Changing a minibinder against tropinone reductase-like 1

The target is tropinone reductase-like 1 from Hibiscus syriacus.

Target sequence: MDTQHVQQCRCVDKLGENVSFIHCDVSNEDDICNLIYATVLRHGKLDIMYNNAGIMDVPTIGGALDAKRSDLEKIFEVNLMGAFLGAKHAARVMIAQRKGCILFTASACTCIAGLASHNYSPTKYAILGLVKNLTPDLEQYGVRVNCVRLTPS

Starting binder, 63 residues: MRIRVRDEDVAILVAIPKEDGGTEFLILKRKNAEIEFDADDDTLNVTITDPDGSETTIPVPLQ

In silico complex, binder last:
Amino acid sequence: MDTQHVQQCRCVDKLGENVSFIHCDVSNEDDICNLIYATVLRHGKLDIMYNNAGIMDVPTIGGALDAKRSDLEKIFEVNLMGAFLGAKHAARVMIAQRKGCILFTASACTCIAGLASHNYSPTKYAILGLVKNLTPDLEQYGVRVNCVRLTPS
Amino acid sequence: MRIRVRDEDVAILVAIPKEDGGTEFLILKRKNAEIEFDADDDTLNVTITDPDGSETTIPVPLQ
């Protein structure tokens, strides 16, 4: 389900003007800064930042020699750099507020080897590292950091 | 895992990835509401419960 599908959902329509969408290339730090600034300007605060941006390389899992530098660079820019920049600039606001919650999406590929491509899987391990390292840093300001969805069934 | 937020004034950003590698953010603001995040399979369910008890659930694909 992509952005277009979510925007066309009838439940979103029922929420009216208290729901809006802003384009943001998460790999572009200026875009993230503008997003955060616009949110605080319009609403006066930020309580939750959910860094759910991500892509998967296509087609699928290949061998080690099939990984291309350009594909790896692209997926790292979105999945890792985007998550980091989103967290960094949300934290800037939340530290000043002394309150907030920064969330990330975890993946089963960090629990079960071979579920994801060699390009995708490292980005999700890096997310776990970010969460673990950011947690004690931000906790002193009343800012929580956590992952959503880690389901090793 | 469920994460709940309740406050007089709540402002939330949720990233929704685009096919071309960019991202669009859902900006949700509610007053005197409870916001619950609950993941099921590959979907994040963002449930808003307003003061009158009415519920709205927005399904967001997890990435």

Every structure and binding outcome here is a computed prediction, not a measurement.

1. The first mutant changes the binder at I3T, A15L, A39L and T57E. Originally, I3 touches target L103, A39 touches target R149, and T57 grazes target C11. A15, on strand 2, pairs its backbone with target Y50 and sits against N52 and A53. The mutant is predicted to engage the target far less strongly than the start. No reliable pose emerges; leucine may crowd position 15, but that change isn't isolated.

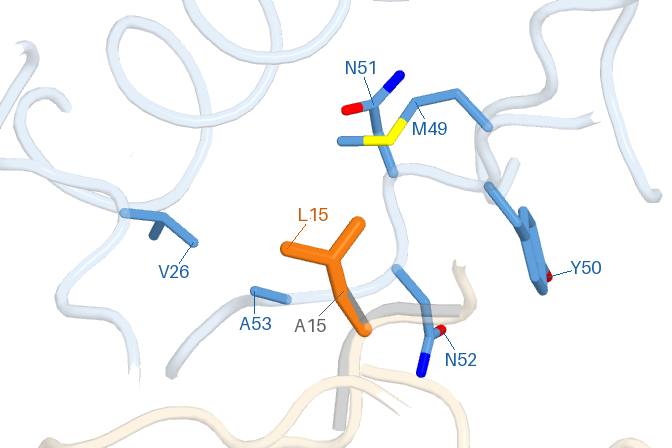
A15L near target Y50, N52 and A53, with the old side chain gray, the new one orange and target residues blue. Each close-up shows one of several predicted models, with close polar atoms joined by dashes; the text goes by what most predictions agree on, which may be fewer bonds.

2. E19I replaces a loop glutamate with no steady target contact. In the prediction, it appears neutral. Isoleucine finds no lasting partner either, which probably explains it, and the starting design stays.

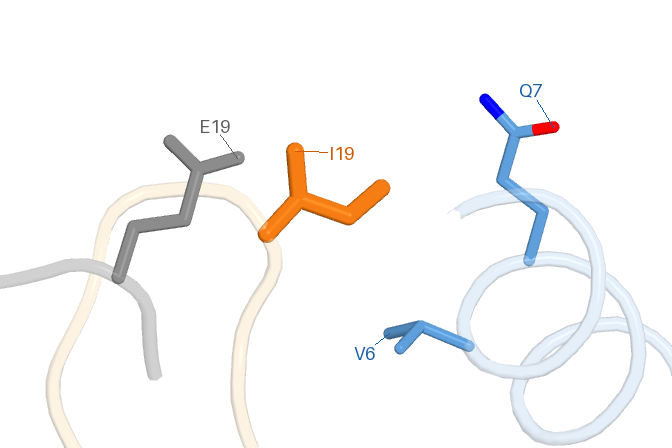
E19I near target V6 and Q7, with the old binder laid onto the new pose.

3. Next come F25L, D40E and D42F. F25, on strand 3, lies against target C24, V26, L35 and M49. D40 has no steady partner, while D42 forms a salt bridge with target R149. The set hinders predicted binding and leaves the pose uncertain. Shrinking the aromatic side chain or removing the charge pair could each be responsible.

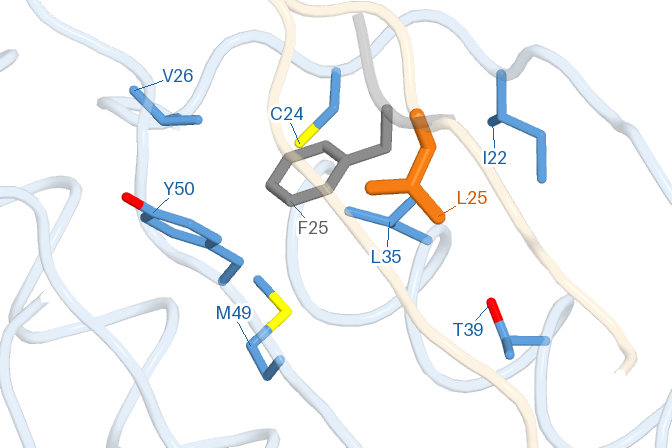
F25L among target C24, V26, L35 and M49.

4. This mutant combines L13S, T23I, I27V and Q63K. L13, on strand 2, reaches target L35, T39, L46 and M49. T23 and I27 pair with target C24 and S20 respectively, and the terminal Q63 hydrogen-bonds to target N52, Y120 and K124. Against the start, it confers diminished predicted binding. There is no trustworthy pose, though a polar serine might sit badly in such greasy surroundings.

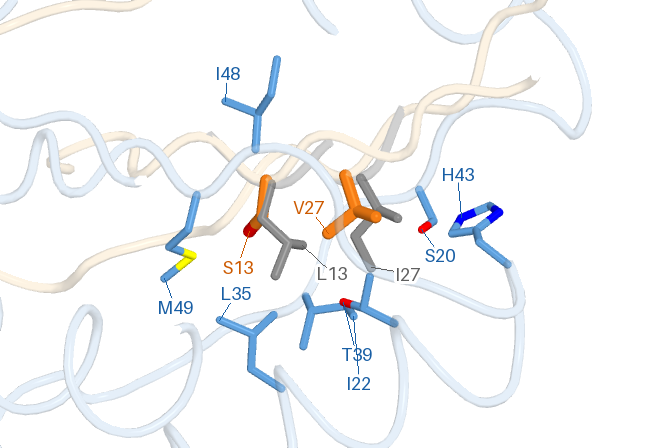
L13S and I27V near target I22, L35, T39 and M49.

5. Here the changes are I16A, K18R, L26I and F37Y. I16 and K18 only brush the target, L26 touches target V19 and F21, and F37 rests on target I48 and Y50. The combination appears detrimental to modelled binding. Without a dependable pose the cause is open; burying tyrosine's hydroxyl is one possibility.

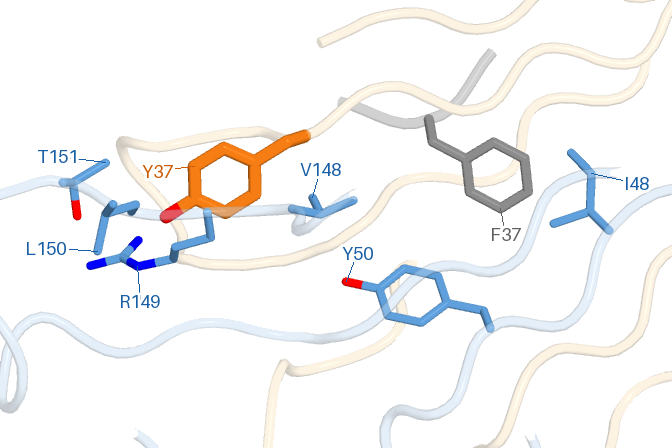
F37Y near target I48 and Y50, with the mutant laid onto the earlier design's pose.

6. L13A alone shortens the leucine facing target L35, T39, L46 and M49. As a result, a lot of predicted affinity is gained, and this becomes the best design so far. Alanine gives up those side-chain contacts but keeps the backbone pairing with target I48 and Y50. Binder I27 now reaches target T39, L28 meets target V19, and R30 hydrogen-bonds to the backbone of target L15. Leucine probably crowded the site. Serine is small too, so mutant 4 presumably suffers from its polarity or from the accompanying changes.

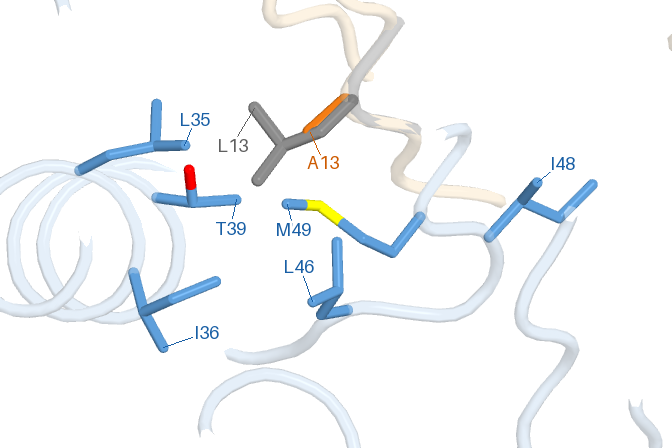
L13A facing target L35, T39, L46 and M49.

7. With A13 carried forward, the changes are A11L, E19T, L28Y and F37N. A11 touches target K45 and pairs with D47 and I48, and E19 is free. L28 contacts target V19, and F37 covers target I48 and L103. The mutant is predicted to engage the target far less strongly than the best design so far, with no settled pose. Asparagine seems a poor substitute on F37's hydrophobic patch, though added bulk at 11 or 28 could also matter.

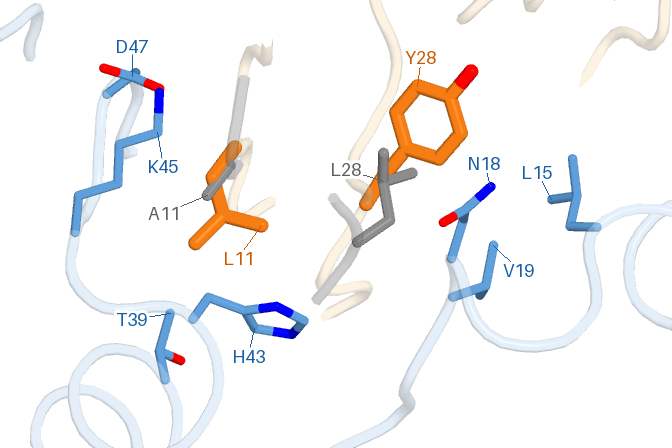
A11L and L28Y near target V19, K45 and D47.

8. Now take I16V, E24S and P61R. I16 grazes target F21, E24 touches target T3 and F21, and P61 bonds through its backbone to target N52. Computationally, the set appears neutral and is not kept. S24 still meets target F21 and R61 keeps the backbone bond, suggesting that these contacts tolerate different side chains.

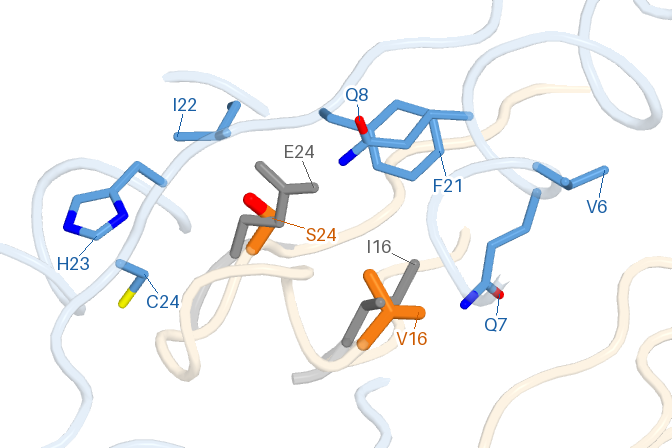
E24S and I16V near target Q7 and F21.

9. A11V enlarges the strand 2 alanine beside target K45. For this binder, it is predicted to be binding-neutral, so A11 stays. Valine preserves the pairing and adds contact with target H43 and L46, while binder L28 loses target V19. The gain and loss may cancel.

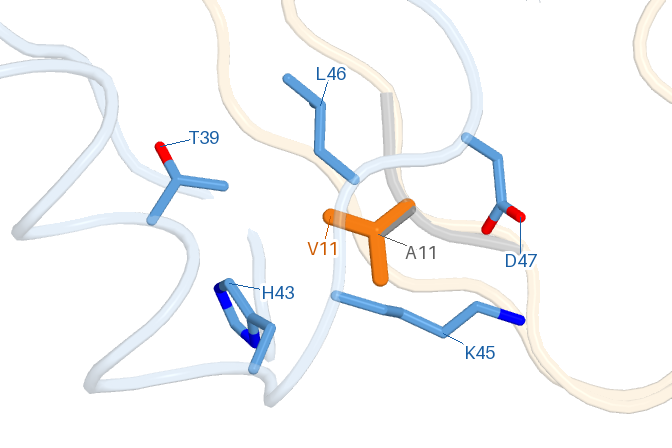
A11V beside target H43, K45 and L46.

10. This one has E24V, K29N, R30Y and A39E. E24 touches target T3 and F21, K29 bonds to target N18 and H43, R30 bonds to target L15, and A39 skims target V148 and R149. Judged against the best design so far, it confers greatly diminished predicted binding. E39 gains hydrogen bonds to the backbone of target L150 and T151, but Y30 drops the L15 bond, and binder K18 and I27 lose target H23 and T39 respectively. Those losses may outweigh the new contacts.

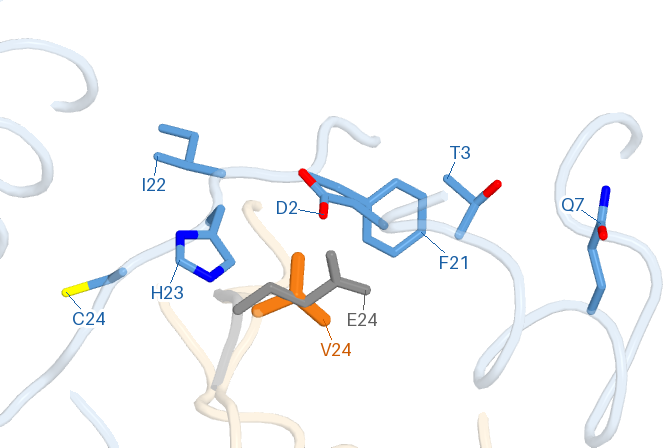
E24V near target F21 and H23.

11. Next are V14L, T23Y and I27A. V14 rests on target Y50, T23 bonds to target H23 and C24, and I27 lies against target I22, L35 and T39. Together they appear detrimental to predicted binding. L14 keeps its contact, but Y23 trades the strand pairing for a bond to target G54, and A27 retains only its backbone pairing. Either loss could loosen strand 3.

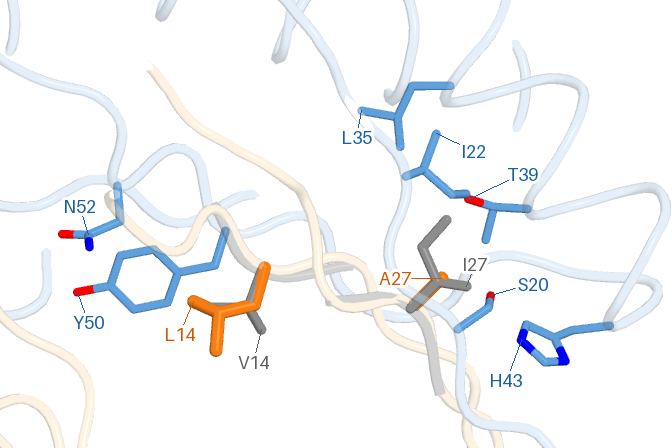
I27A and V14L near target I22, L35, T39 and Y50.

12. I16F, E19K, I27A and P61R go in together. I16 grazes target F21, E19 is free, I27 meets target I22, L35 and T39, and P61 bonds to target N52. Much predicted affinity is lost. F16 reaches target V6, but A27 again gives up its side-chain contacts, and the salt bridge from binder D7 to target K45 disappears. The missing isoleucine is a suspect, though it isn't tested alone.

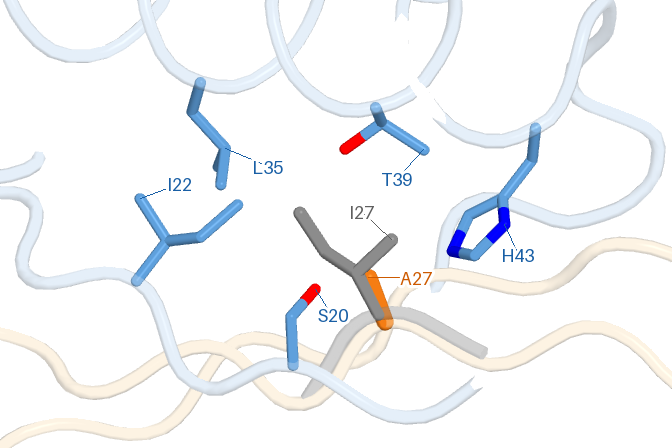
I27A facing target I22, L35 and T39.

13. The changes here are D9W, E24L, L28Y and L44V. D9 bonds through its backbone to target K45, E24 touches target T3 and F21, L28 touches target V19, and L44 touches target Y50. The mutant is computed to engage the target far less strongly than the best design so far. W9 keeps its bond and V44 its contact, but L24 hardly reaches target F21. Y28 moves onto target L15 while binder R30 loses it, so tyrosine may be displacing a useful neighbor.

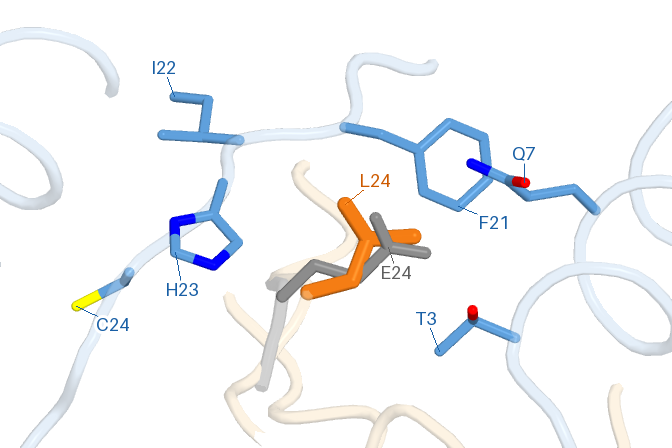
E24L near target F21 and I22.

14. This mutant carries A11V, I27A, R30K and Q63N. A11 sits by target K45, I27 by target I22, L35 and T39, and R30 by target L15. Q63 bonds to target N52, Y120 and K124. The set appears to compromise predicted binding. A27 sheds its side-chain contacts, K30 loses the L15 bond, and N63 no longer reaches target K124. Since A11V is neutral alone, these shortened side chains are likelier causes.

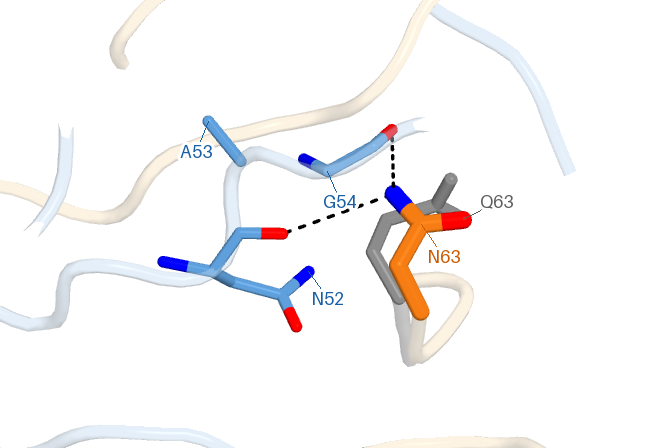
Q63N beside target N52, A53 and G54.

15. Now come I3L, D9N, L26R and Q63E. I3 touches target L103, D9 bonds to target K45, L26 lies on target F21, and Q63 bonds to target N52, Y120 and K124. They severely hinder predicted binding, and no credible pose results. New charges at 26 and 63 might disturb those contacts, but neither is isolated.

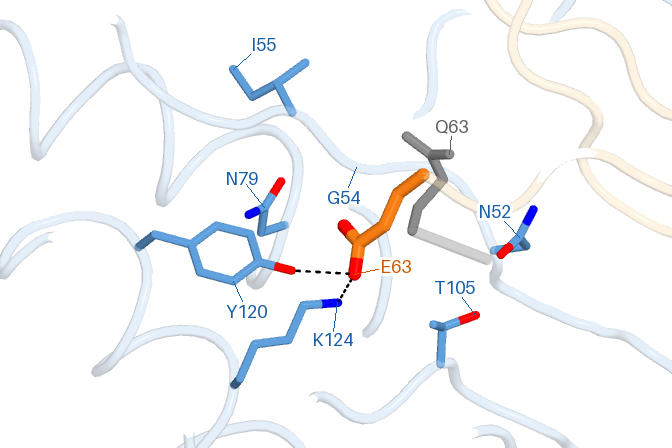
Q63E near target N52, Y120 and K124.

16. I3V, V10I, I12L and I16V are all hydrophobic swaps on strands 1 and 2. I3 touches target L103, V10 target D47, and I12 target I48, while I16 grazes target F21. The set confers improved predicted binding and becomes the best design so far. V3 and L12 keep the same partners, I10 moves onto target I48, and V16 has no steady contact. Binder R4 gains a backbone bond to target R144, although D7 loses its bridge to target K45. A closer fit around target I48 is plausible, but the credit belongs to the group.

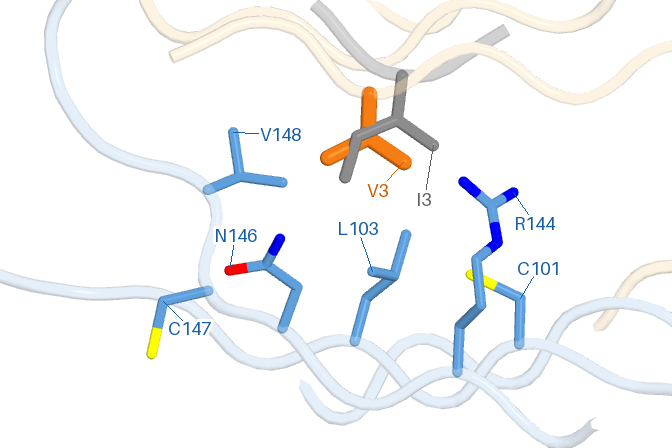
I3V near target L103 and R144.

17. On that new background, E24R reverses the charge of a strand 3 residue touching target F21. It appears inconsequential for predicted binding and is dropped. Arginine keeps the F21 contact, so charge here probably matters little.

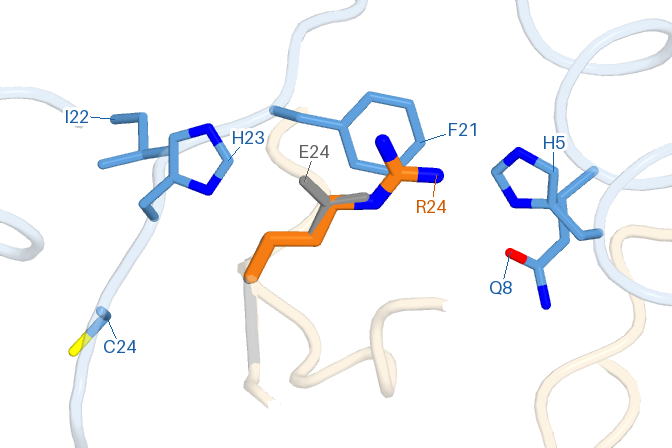
E24R beside target F21.

18. This mutant has A15I, L28F and D41N. A15 sits against target N52 and A53, L28 touches target V19, and D41 brushes target L150. As a result, a great deal of predicted affinity is lost, and the pose is unresolved. As with A15L, crowding at 15 would fit, though other changes accompany both.

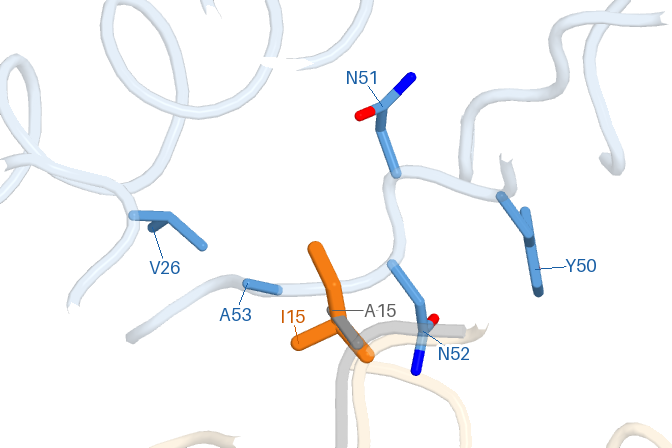
A15I near target Y50, N52 and A53.

19. Here D9E, A11V and E19I are combined. D9 bonds to target K45, A11 touches that same lysine, and E19 grazes target T3. The mutant is predicted to engage the target more strongly than the best design so far, and is kept. E9 retains the backbone bond, V11 adds target H43 and L46, and I19 now meets target H5 and Q8. Binder V16 gains target V6 and F21, and E24 bonds to target Q7. A11V and E19I were each neutral on earlier backgrounds, so the gain may come from D9E, the combination or the changed surroundings.

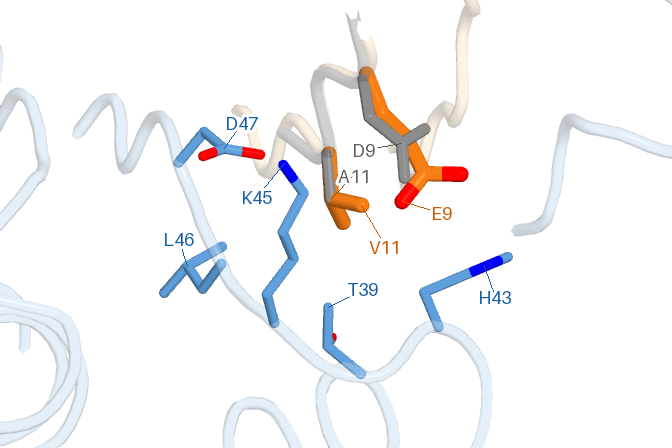
A11V and D9E near target H43, K45 and L46.

Mutant 19 is the best overall, with far better predicted binding than the start. It carries I3V, D9E, V10I, A11V, I12L, L13A, I16V and E19I.

Final sequence: MRVRVRDEEIVLAVAVPKIDGGTEFLILKRKNAEIEFDADDDTLNVTITDPDGSETTIPVPLQ

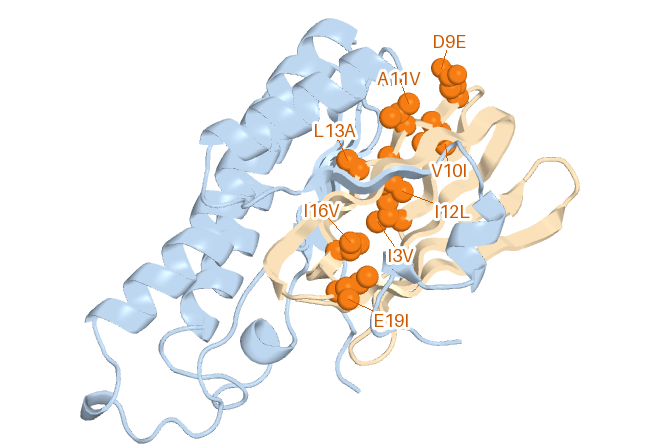
The final complex, with the target pale blue, the binder pale orange and side chains that differ from the start as orange spheres.

The predictions favor a binder that pairs its backbone with two stretches of the target: binder 11–15 along target D47–Y50, and binder 23–29 along target N18–C24. The clearest preference is alanine over leucine at binder 13. The favored design also has hydrophobic side chains at 10, 12 and 37 around target I48, V3 on target L103, F25 against target L35 and M49, and I27 on target I22. It keeps A15 small and Q63 bonded to target N52, Y120 and K124. Binder 24 accepts either charge, and 11 accepts alanine or valine.

The predictions lean against bulk at binder 15, aromatics at 28, shortening I27, and replacing F25, F37 or Q63. Those warnings all come from mutants with several changes, so they are less certain than the preference at 13.